# Reading a nanobody interface on an MmcQ-like protein

The surface this binder covers is mostly helical, with one loop at either side. It mixes greasy patches, aromatic rings and charges of both signs, so a side chain that suits one spot may clash with the next. The target is an MmcQ-like protein from Burkholderiaceae, and the binder is a nanobody, a single antibody domain that makes contact mainly through three loops, CDR1, CDR2 and CDR3. Everything here, structures and outcomes alike, is computed; nothing has been measured in a laboratory.

Target sequence: MVQKNDVVDDWRAFCLSMPAAIEDMPFGPEVLVYKVAGKVFALLAWQDEPPRMNLKCEPNLALSLRQEYPSVTGGYHMNKKHWNTVQLDGVIDEETIQDWVRASYDLVYLSLPKKIQQQMLSMTYEV

Starting nanobody sequence: EVQLVESGGGVVQPGGSLRLSCVASRIKIKDHLMAWYRQTPGNQRDWLATILFAGVTEYADSVKGRFTVSRDNAKNTVYLQMNSLRPEDTALYYCRDLSGNYWGQGTLVTVSS

In silico complex, binder last:
Amino acid sequence: MVQKNDVVDDWRAFCLSMPAAIEDMPFGPEVLVYKVAGKVFALLAWQDEPPRMNLKCEPNLALSLRQEYPSVTGGYHMNKKHWNTVQLDGVIDEETIQDWVRASYDLVYLSLPKKIQQQMLSMTYEV
Amino acid sequence: EVQLVESGGGVVQPGGSLRLSCVASRIKIKDHLMAWYRQTPGNQRDWLATILFAGVTEYADSVKGRFTVSRDNAKNTVYLQMNSLRPEDTALYYCRDLSGNYWGQGTLVTVSS
């Protein structure tokens, strides 16, 4: 049986494995925020039951995922056009949610000014 | 440990084309951000192109429209198609795994008449 703390810790580690990702708590300790170059690509509400994650998503795909998965809803406290909320209740397999985190990261990365992208991608991490 | 092996470099005339390959081991390239860089003597490595997790591509202005990055996930290989090559494209070309921060050893491209 998977305990809540293990699920939360696993998702924290996964989000931090994204290139140049940092963890922040701009709204206090209840929500963990994952950023690349100052832009949010994931939020983890670890105190919720079940825990939930907000991820950026292409608008048409976001609507389709909400229709396909009961555990996916419009982004809680986020722009619902571009963000989904995913319940981490074990119904949707981890690999699928990991792919959605990667897709969210891609969208946020592509939104960065090209100079910022290039600074992140220079010879070393200059954070 | 992750290994990235570039190949396909060589000597080509101006206006010519080359396709570089980067074969990865011990990672699945579909799960990593992958990029191409190049380096001339005495200079830092310059970023050229990135292929993102979902396969979207980005290019440096100096190569946009001439170079194309792509991948074959089944072969675990990233490609750089280089068209309309110029003498200033002469460099050592590197593949980089941005997710794990690994580099290949490079493949040399020389563009000369």
């Amino acid at each position: 049986m998977v305990q809540k703390n293990d699920v939360v810790d696993d998702w924290r580690a996964f989000c931090l494995s994204m290139p140049a990702a940092i963890e922040d708590m701009p709204f206090g300790p209840e929500v963990l925020v994952y950023k690349v170059a100052g832009k949010v690509f994931a939020l983890l509400a670890w105190q919720d039951e079940p825990p939930r994650m907000n991820l950026k998503c292409e608008p048409n795909l976001a609507l389709s995922l909400r229709q396909e998965y009961p555990s996916v809803t419009g982004g809680y406290h986020m722009n619902k056009k571009h963000w989904n909320t995913v319940q981490l209740d074990g119904v949707i397999d981890e690999e699928t949610i990991q792919d959605w985190v990667r897709a969210s990261y891609d969208l946020v990365y592509l939104s960065l000014p090209k100079k910022i992208q290039q600074q992140m991608l220079s010879m070393t991490y200059e954070v | 440990e992750v290994q990235l092996v570039e190949s396909g470099g060589g000597v080509v005339q101006p206006g010519g084309s080359l396709r570089l390959s980067c074969v990865a081991s011990r990672i699945k390239i579909k799960d990593h951000l992958m990029a191409w860089y190049r380096q001339t003597p005495g200079n830092q490595r310059d970023w050229l192109a990135t292929i993102l997790f979902a396969g979207v591509t980005e290019y440096a202005d100096s190569v946009k429209g001439r170079f194309t990055v792509s991948r074959d996930n089944a072969k675990n290989t990233v490609y750089l198609q280089m068209n309309s090559l110029r003498p200033e494209d002469t460099a050592l070309y590197y593949c980089r795994d941005l997710s794990g921060n690994y580099w290949g050893q490079g493949t040399l491209v020389t563009v000369s008449s």

Both chains are numbered sequentially, so nanobody positions may not match antibody numbering schemes. On the target, D99, R102, Y105, D106, Y109, L110, K114, Q117, Q118 and L121 lie in helices. M18 and P19 belong to one loop, and M123, T124 and Y125 to another. In the starting model, the binder's CDR1 and CDR2 lie over the helices, while CDR3 sits near the loops.

Each round makes one change to the working design, which is the best version so far.

## CDR1 and CDR2 over the helices

Round 1. Can I order F53P without worrying about losing binding?

Result: No, binding likely drops. The working design stays as it was. The binder's F53, in CDR2, packs against target residues M18, R102, Y105 and D106, and its backbone hydrogen-bonds to D106. P53 still touches M18, R102 and Y105 and reaches P19, but both contacts with D106 are gone. Proline is smaller than phenylalanine and not aromatic, which probably makes it a poorer filler here. A new salt bridge between the binder's K30 and the target's D99 does not make up for it.

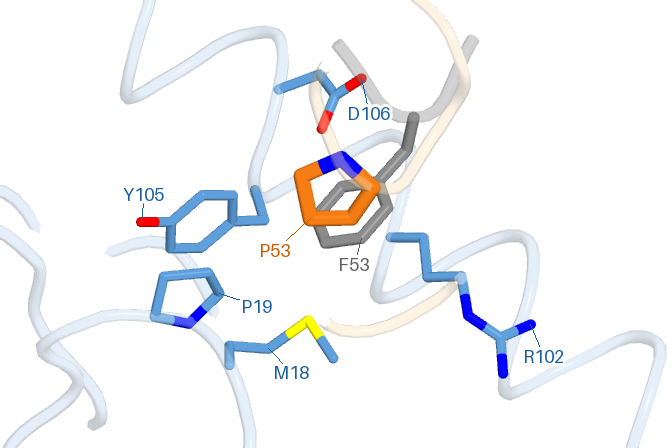
F53P in close-up, with the old side chain gray, the new one orange and target residues M18, P19, R102, Y105 and D106 blue. Only one of the repeated predictions is pictured each time, with dashes for its possible hydrogen bonds; the text goes by what most predictions agree on, which may be fewer bonds.

Round 2. Would the E58L variant bind the target less well than the running best?

Result: No, it is predicted to bind better. L58 joins the working design. Position 58, also in CDR2, starts as a glutamate lying against the target's L110. The leucine that replaces it packs on Y109 instead. An uncharged, greasy side chain is likely more at home beside these residues than a charged one.

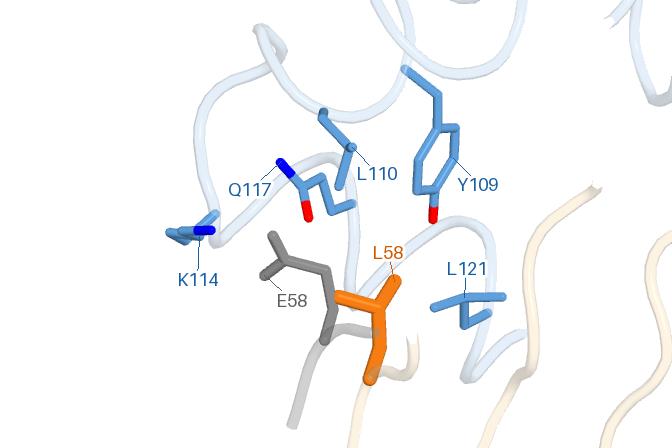
E58L in close-up, with target residues Y109, L110, K114, Q117 and L121.

Round 3. Characterise the effect of F53R on binding to the target.

Result: Unfavourable: predicted binding suffers badly. The change is dropped. F53 has the same contacts as in round 1, with M18, R102, Y105 and D106. For R53 the model finds no placement it can trust, so no new contacts can be read. A likely reason is that a charged, non-aromatic side chain replaces a greasy ring, with the target's own positive R102 close by.

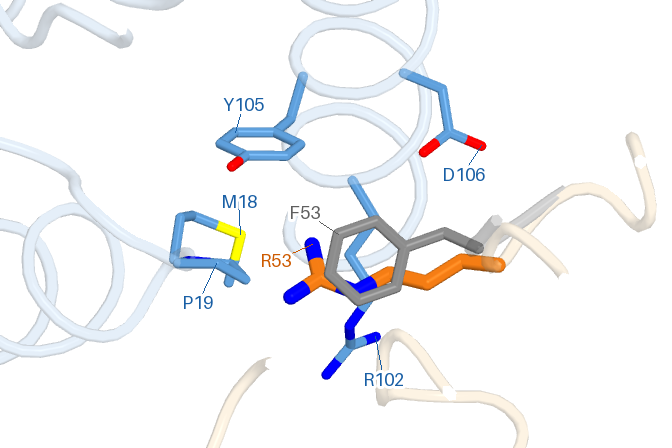
F53R laid onto the earlier design's pose, with target residues M18, P19, R102, Y105 and D106.

Round 4. Is the D31G variant predicted to strengthen or weaken binding to the target?

Result: Neither; predicted binding stays about the same, and D31 is kept. This CDR1 aspartate forms a salt bridge with the target's R102, but it also sits near D99, which carries the same negative charge. Glycine has no side chain and only grazes R102. Perhaps the attraction and the repulsion roughly cancel, so that losing both costs little.

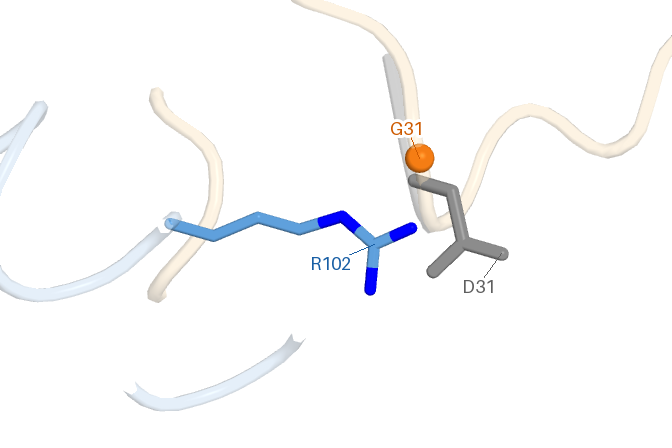
D31G in close-up, with target residue R102.

Round 5. Can I order F53D without worrying about losing binding?

Result: No, binding is expected to drop sharply. The working design keeps F53. The phenylalanine's packing and its backbone bond to D106 are again what is at stake, and again the model offers no dependable position for the replacement. Aspartate is small and negative, and the target's D106 is negative too, so repulsion plus the loss of the ring may explain the fall.

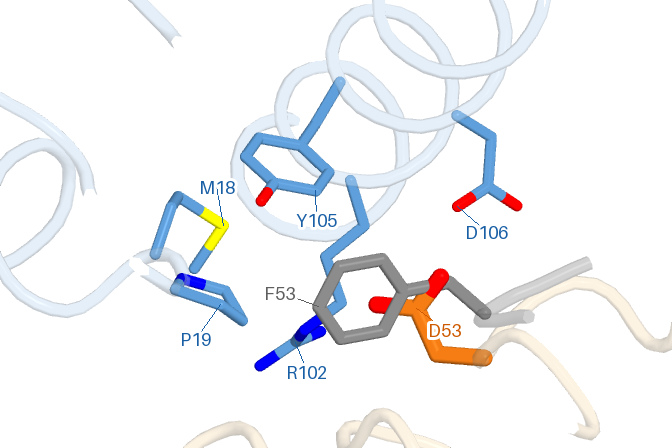
F53D laid onto the earlier design's pose, with target residues M18, P19, R102, Y105 and D106.

## CDR3 beside the loops

Round 6. Would the N101R variant bind the target less well than the running best?

Result: Yes, less well, by prediction. N101 remains. This CDR3 asparagine makes only slight contact with the target's Y125 and V127, and R101 makes only slight contact with E126. Opposite charges near each other might have been expected to help, so the contacts do not explain the loss.

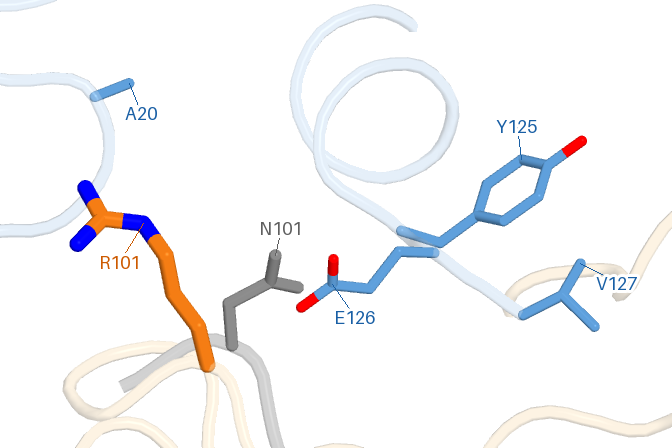
N101R in close-up, with target residues A20, Y125, E126 and V127.

Round 7. Characterise the effect of S99K on binding to the target.

Result: Unfavourable: binding is predicted to suffer heavily. S99 stays. The serine, in CDR3, lightly touches S17 and P19 of the target. K99 packs more firmly on S17, and the binder's N101 gains a hydrogen bond to the backbone of Y125, yet the outcome is much poorer. The contacts alone do not account for this; a long, charged side chain may simply be a bad match for a spot lined by a small serine and a proline.

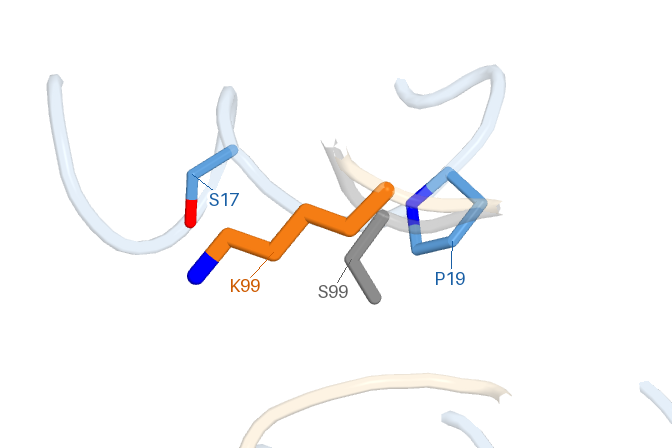
S99K in close-up, with target residues S17 and P19.

## CDR2 over the helices again

Round 8. Is the L52F variant predicted to strengthen or weaken binding to the target?

Result: Predicted to strengthen it, by a large margin. F52 is carried forward. L52 packs on the target's D106, Y109 and L110, and F52 packs on the same three. Elsewhere, the binder's Y37 now reaches T124, and N101 packs on E126 and hydrogen-bonds to it. The larger aromatic side chain probably covers more of the greasy surface around Y109 and L110.

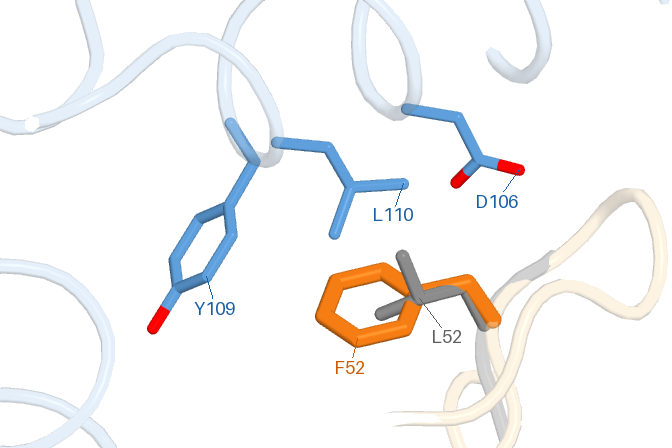
L52F in close-up, with target residues D106, Y109 and L110.

Round 9. Can I order F53M without worrying about losing binding?

Result: No, a large drop in binding is predicted. F53 is retained. M53 keeps every contact the phenylalanine has, including the backbone hydrogen bond to D106, while N101 loses its contacts with E126. The near-identical contacts at position 53 do not explain such a fall. One possibility is that greasiness is not enough here and that an aromatic ring matters.

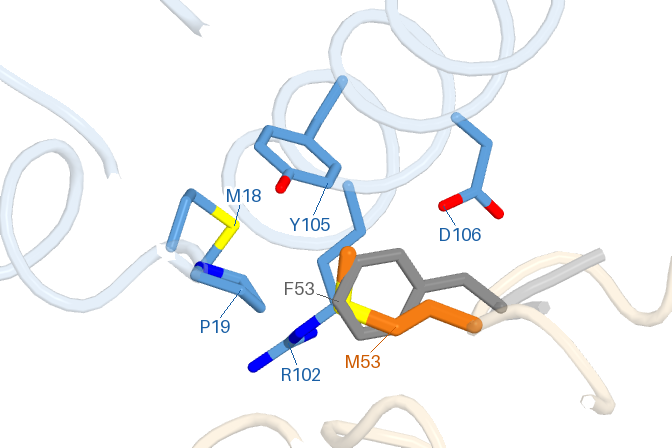
F53M in close-up, with target residues M18, P19, R102, Y105 and D106.

Round 10. Would the L58F variant bind the target less well than the running best?

Result: Yes, far less well, according to the model. L58 stays. In the current model this leucine only skims Q117 and L121, whereas F58 packs on K114, Q117, Q118 and L121. More contact goes with a much worse prediction, so counting neighbours misleads. The ring may be too bulky for this position.

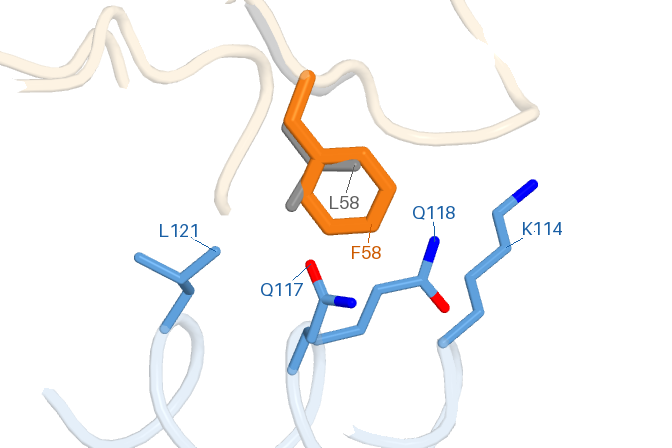
L58F in close-up, with target residues K114, Q117, Q118 and L121.

Round 11. Characterise the effect of F53Y on binding to the target.

Result: Neutral: predicted binding is essentially unaltered, and F53 is kept. Y53 packs on M18, R102, Y105 and D106 just as the phenylalanine does, and its backbone still bonds to D106. Tyrosine is also aromatic, which probably explains why it is tolerated. N101 again loses its contacts with E126, apparently at no cost.

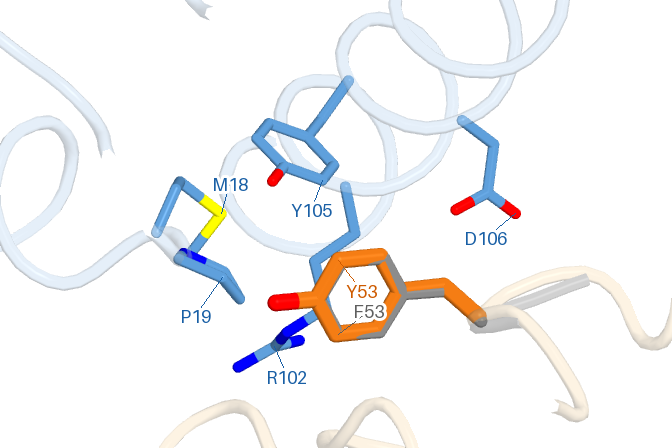
F53Y in close-up, with target residues M18, P19, R102, Y105 and D106.

## Loop contacts and helix contacts in turn

Round 12. Is the N101Q variant predicted to strengthen or weaken binding to the target?

Result: Neither; the prediction barely moves. The working design keeps N101. The asparagine packs on the target's E126 and hydrogen-bonds to it, while Q101 packs on Y125 instead. Both side chains are polar and uncharged, and one modest contact seems to stand in for the other.

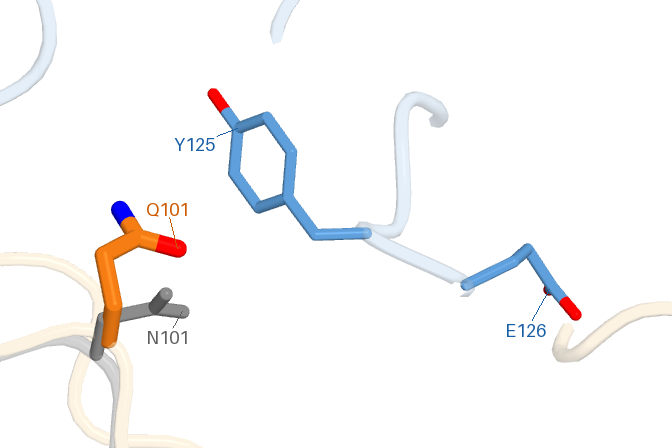
N101Q in close-up, with target residues Y125 and E126.

Round 13. Can I order F53H without worrying about losing binding?

Result: Yes, binding should hold steady, though no gain is predicted, so F53 remains. H53 gives up the packing on M18 and Y105. It keeps R102 and D106, keeps the backbone bond to D106, and adds a side-chain hydrogen bond to that same aspartate. Histidine is aromatic as well as polar, so the new bond may offset the lost packing.

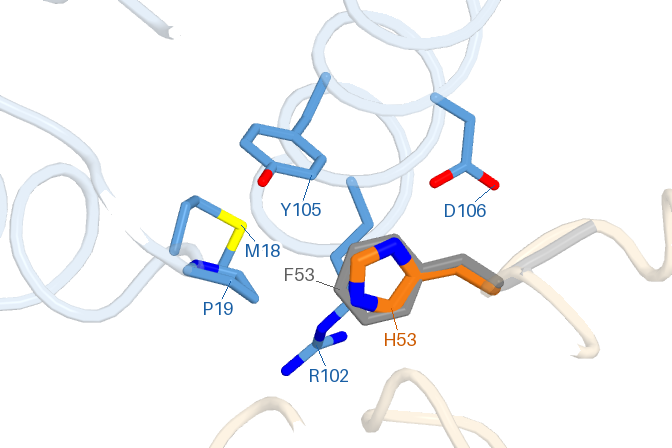
F53H in close-up, with target residues M18, P19, R102, Y105 and D106.

Round 14. Would the T50R variant bind the target less well than the running best?

Result: Yes, much less well, by prediction. T50 is kept. This threonine, at the start of CDR2, packs on the target's L121. R50 gets no reliable placement in the model. A large, charged side chain is probably a poor replacement for a small one facing a greasy leucine.

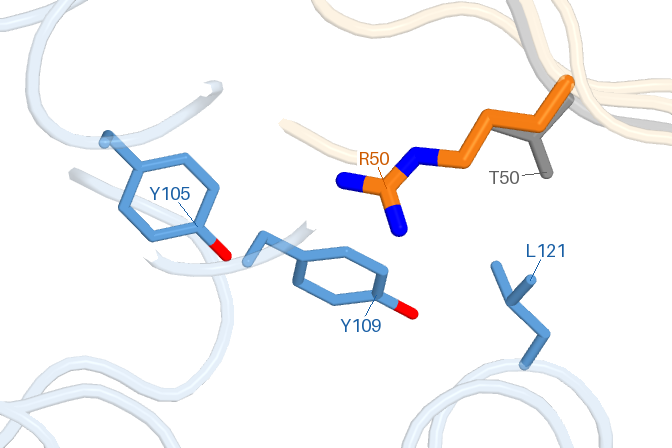
T50R in close-up, with target residues Y105, Y109 and L121.

Round 15. Characterise the effect of R96S on binding to the target.

Result: Neutral: predicted binding is about the same, and R96 stays. The CDR3 arginine hydrogen-bonds to the backbone of M123 and forms a salt bridge with E126. S96 has no lasting contact with the target, and N101 lets go of E126 too. These polar contacts at the edge apparently contribute little to the prediction.

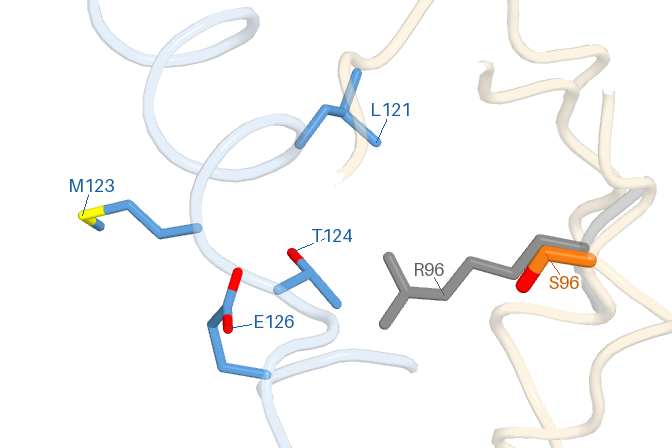
R96S in close-up, with target residues L121, M123, T124 and E126.

Round 16. Is the F52S variant predicted to strengthen or weaken binding to the target?

Result: Predicted to weaken it, severely. F52 is retained. The phenylalanine packs on D106, Y109 and L110, and the model cannot place S52 with any confidence. Serine is small and polar, so it likely leaves the greasy surface there uncovered.

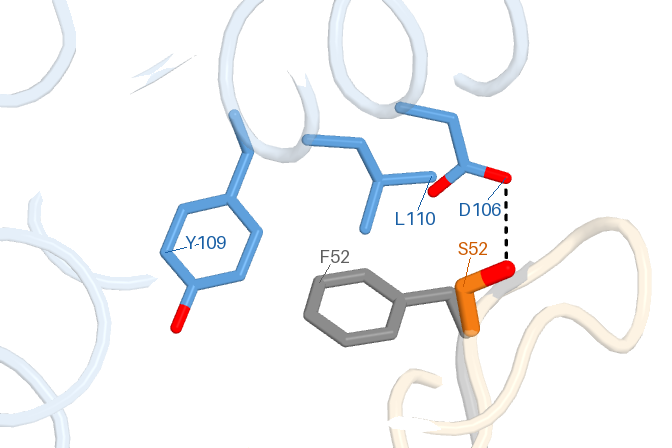
F52S in close-up, with target residues D106, Y109 and L110.

Round 17. Can I order S99N without worrying about losing binding?

Result: Yes, binding is predicted to improve. N99 enters the working design. S99 only brushes S17 and P19, whereas N99 packs on P19 and its side chain hydrogen-bonds to the backbone of S17. The binder's L98 also now packs on P19. N101 loses E126 once more. Asparagine is polar, uncharged and a little larger than serine, which seems to suit this spot.

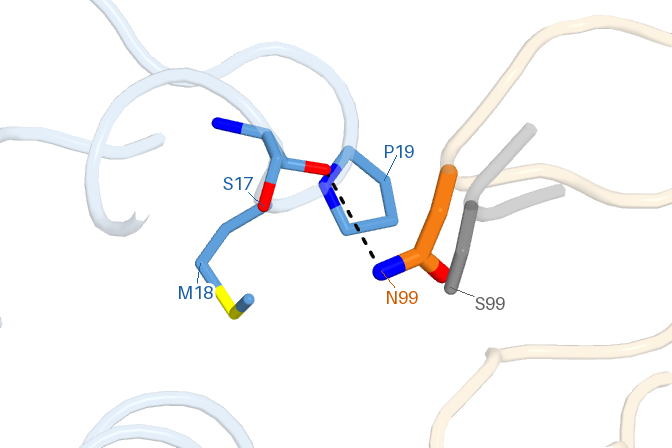
S99N in close-up, with target residues S17, M18 and P19.

The working design is now the best of the whole run. It carries E58L/L52F/S99N, and its predicted binding is far better than that of the starting nanobody.

Final nanobody sequence: EVQLVESGGGVVQPGGSLRLSCVASRIKIKDHLMAWYRQTPGNQRDWLATIFFAGVTLYADSVKGRFTVSRDNAKNTVYLQMNSLRPEDTALYYCRDLNGNYWGQGTLVTVSS

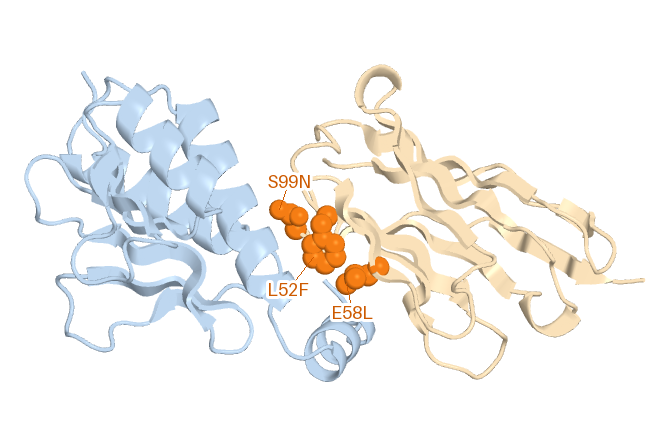
The whole final complex, target pale blue and binder pale orange, with the side chains that differ from the start as orange spheres.

## What this target wants from a binder

The predictions favor a CDR2 that lays aromatic and greasy side chains over the target's helices. Position 52 wants a large aromatic: phenylalanine outdoes leucine against Y109 and L110, and serine fails badly. Position 53, beside R102, Y105 and D106, also wants a ring. Phenylalanine, tyrosine and histidine come out about equal, while methionine, proline, arginine and aspartate all lose ground. Position 58 favors leucine over both charged glutamate and bulkier phenylalanine. At position 50, threonine is far preferable to arginine, the only alternative tried.

In CDR3, position 99 favors a short, polar, uncharged side chain that can meet S17 and P19. Asparagine is better than serine, and lysine is much worse. Position 101 accepts asparagine or glutamine but not arginine, for reasons the contacts leave open.

Some eye-catching contacts seem to matter less. Removing the salt bridges from D31 to R102 and from R96 to E126 changes little in the predictions, and the link from N101 to E126 is absent from the best design. The binder's L33, Y37, W47 and L98 also touch the target but were never varied, so their importance remains untested.

What to avoid, then, is charge at positions 50, 53, 58 and 99, and the assumption that more contacts mean better binding. F53M and L58F both argue against that.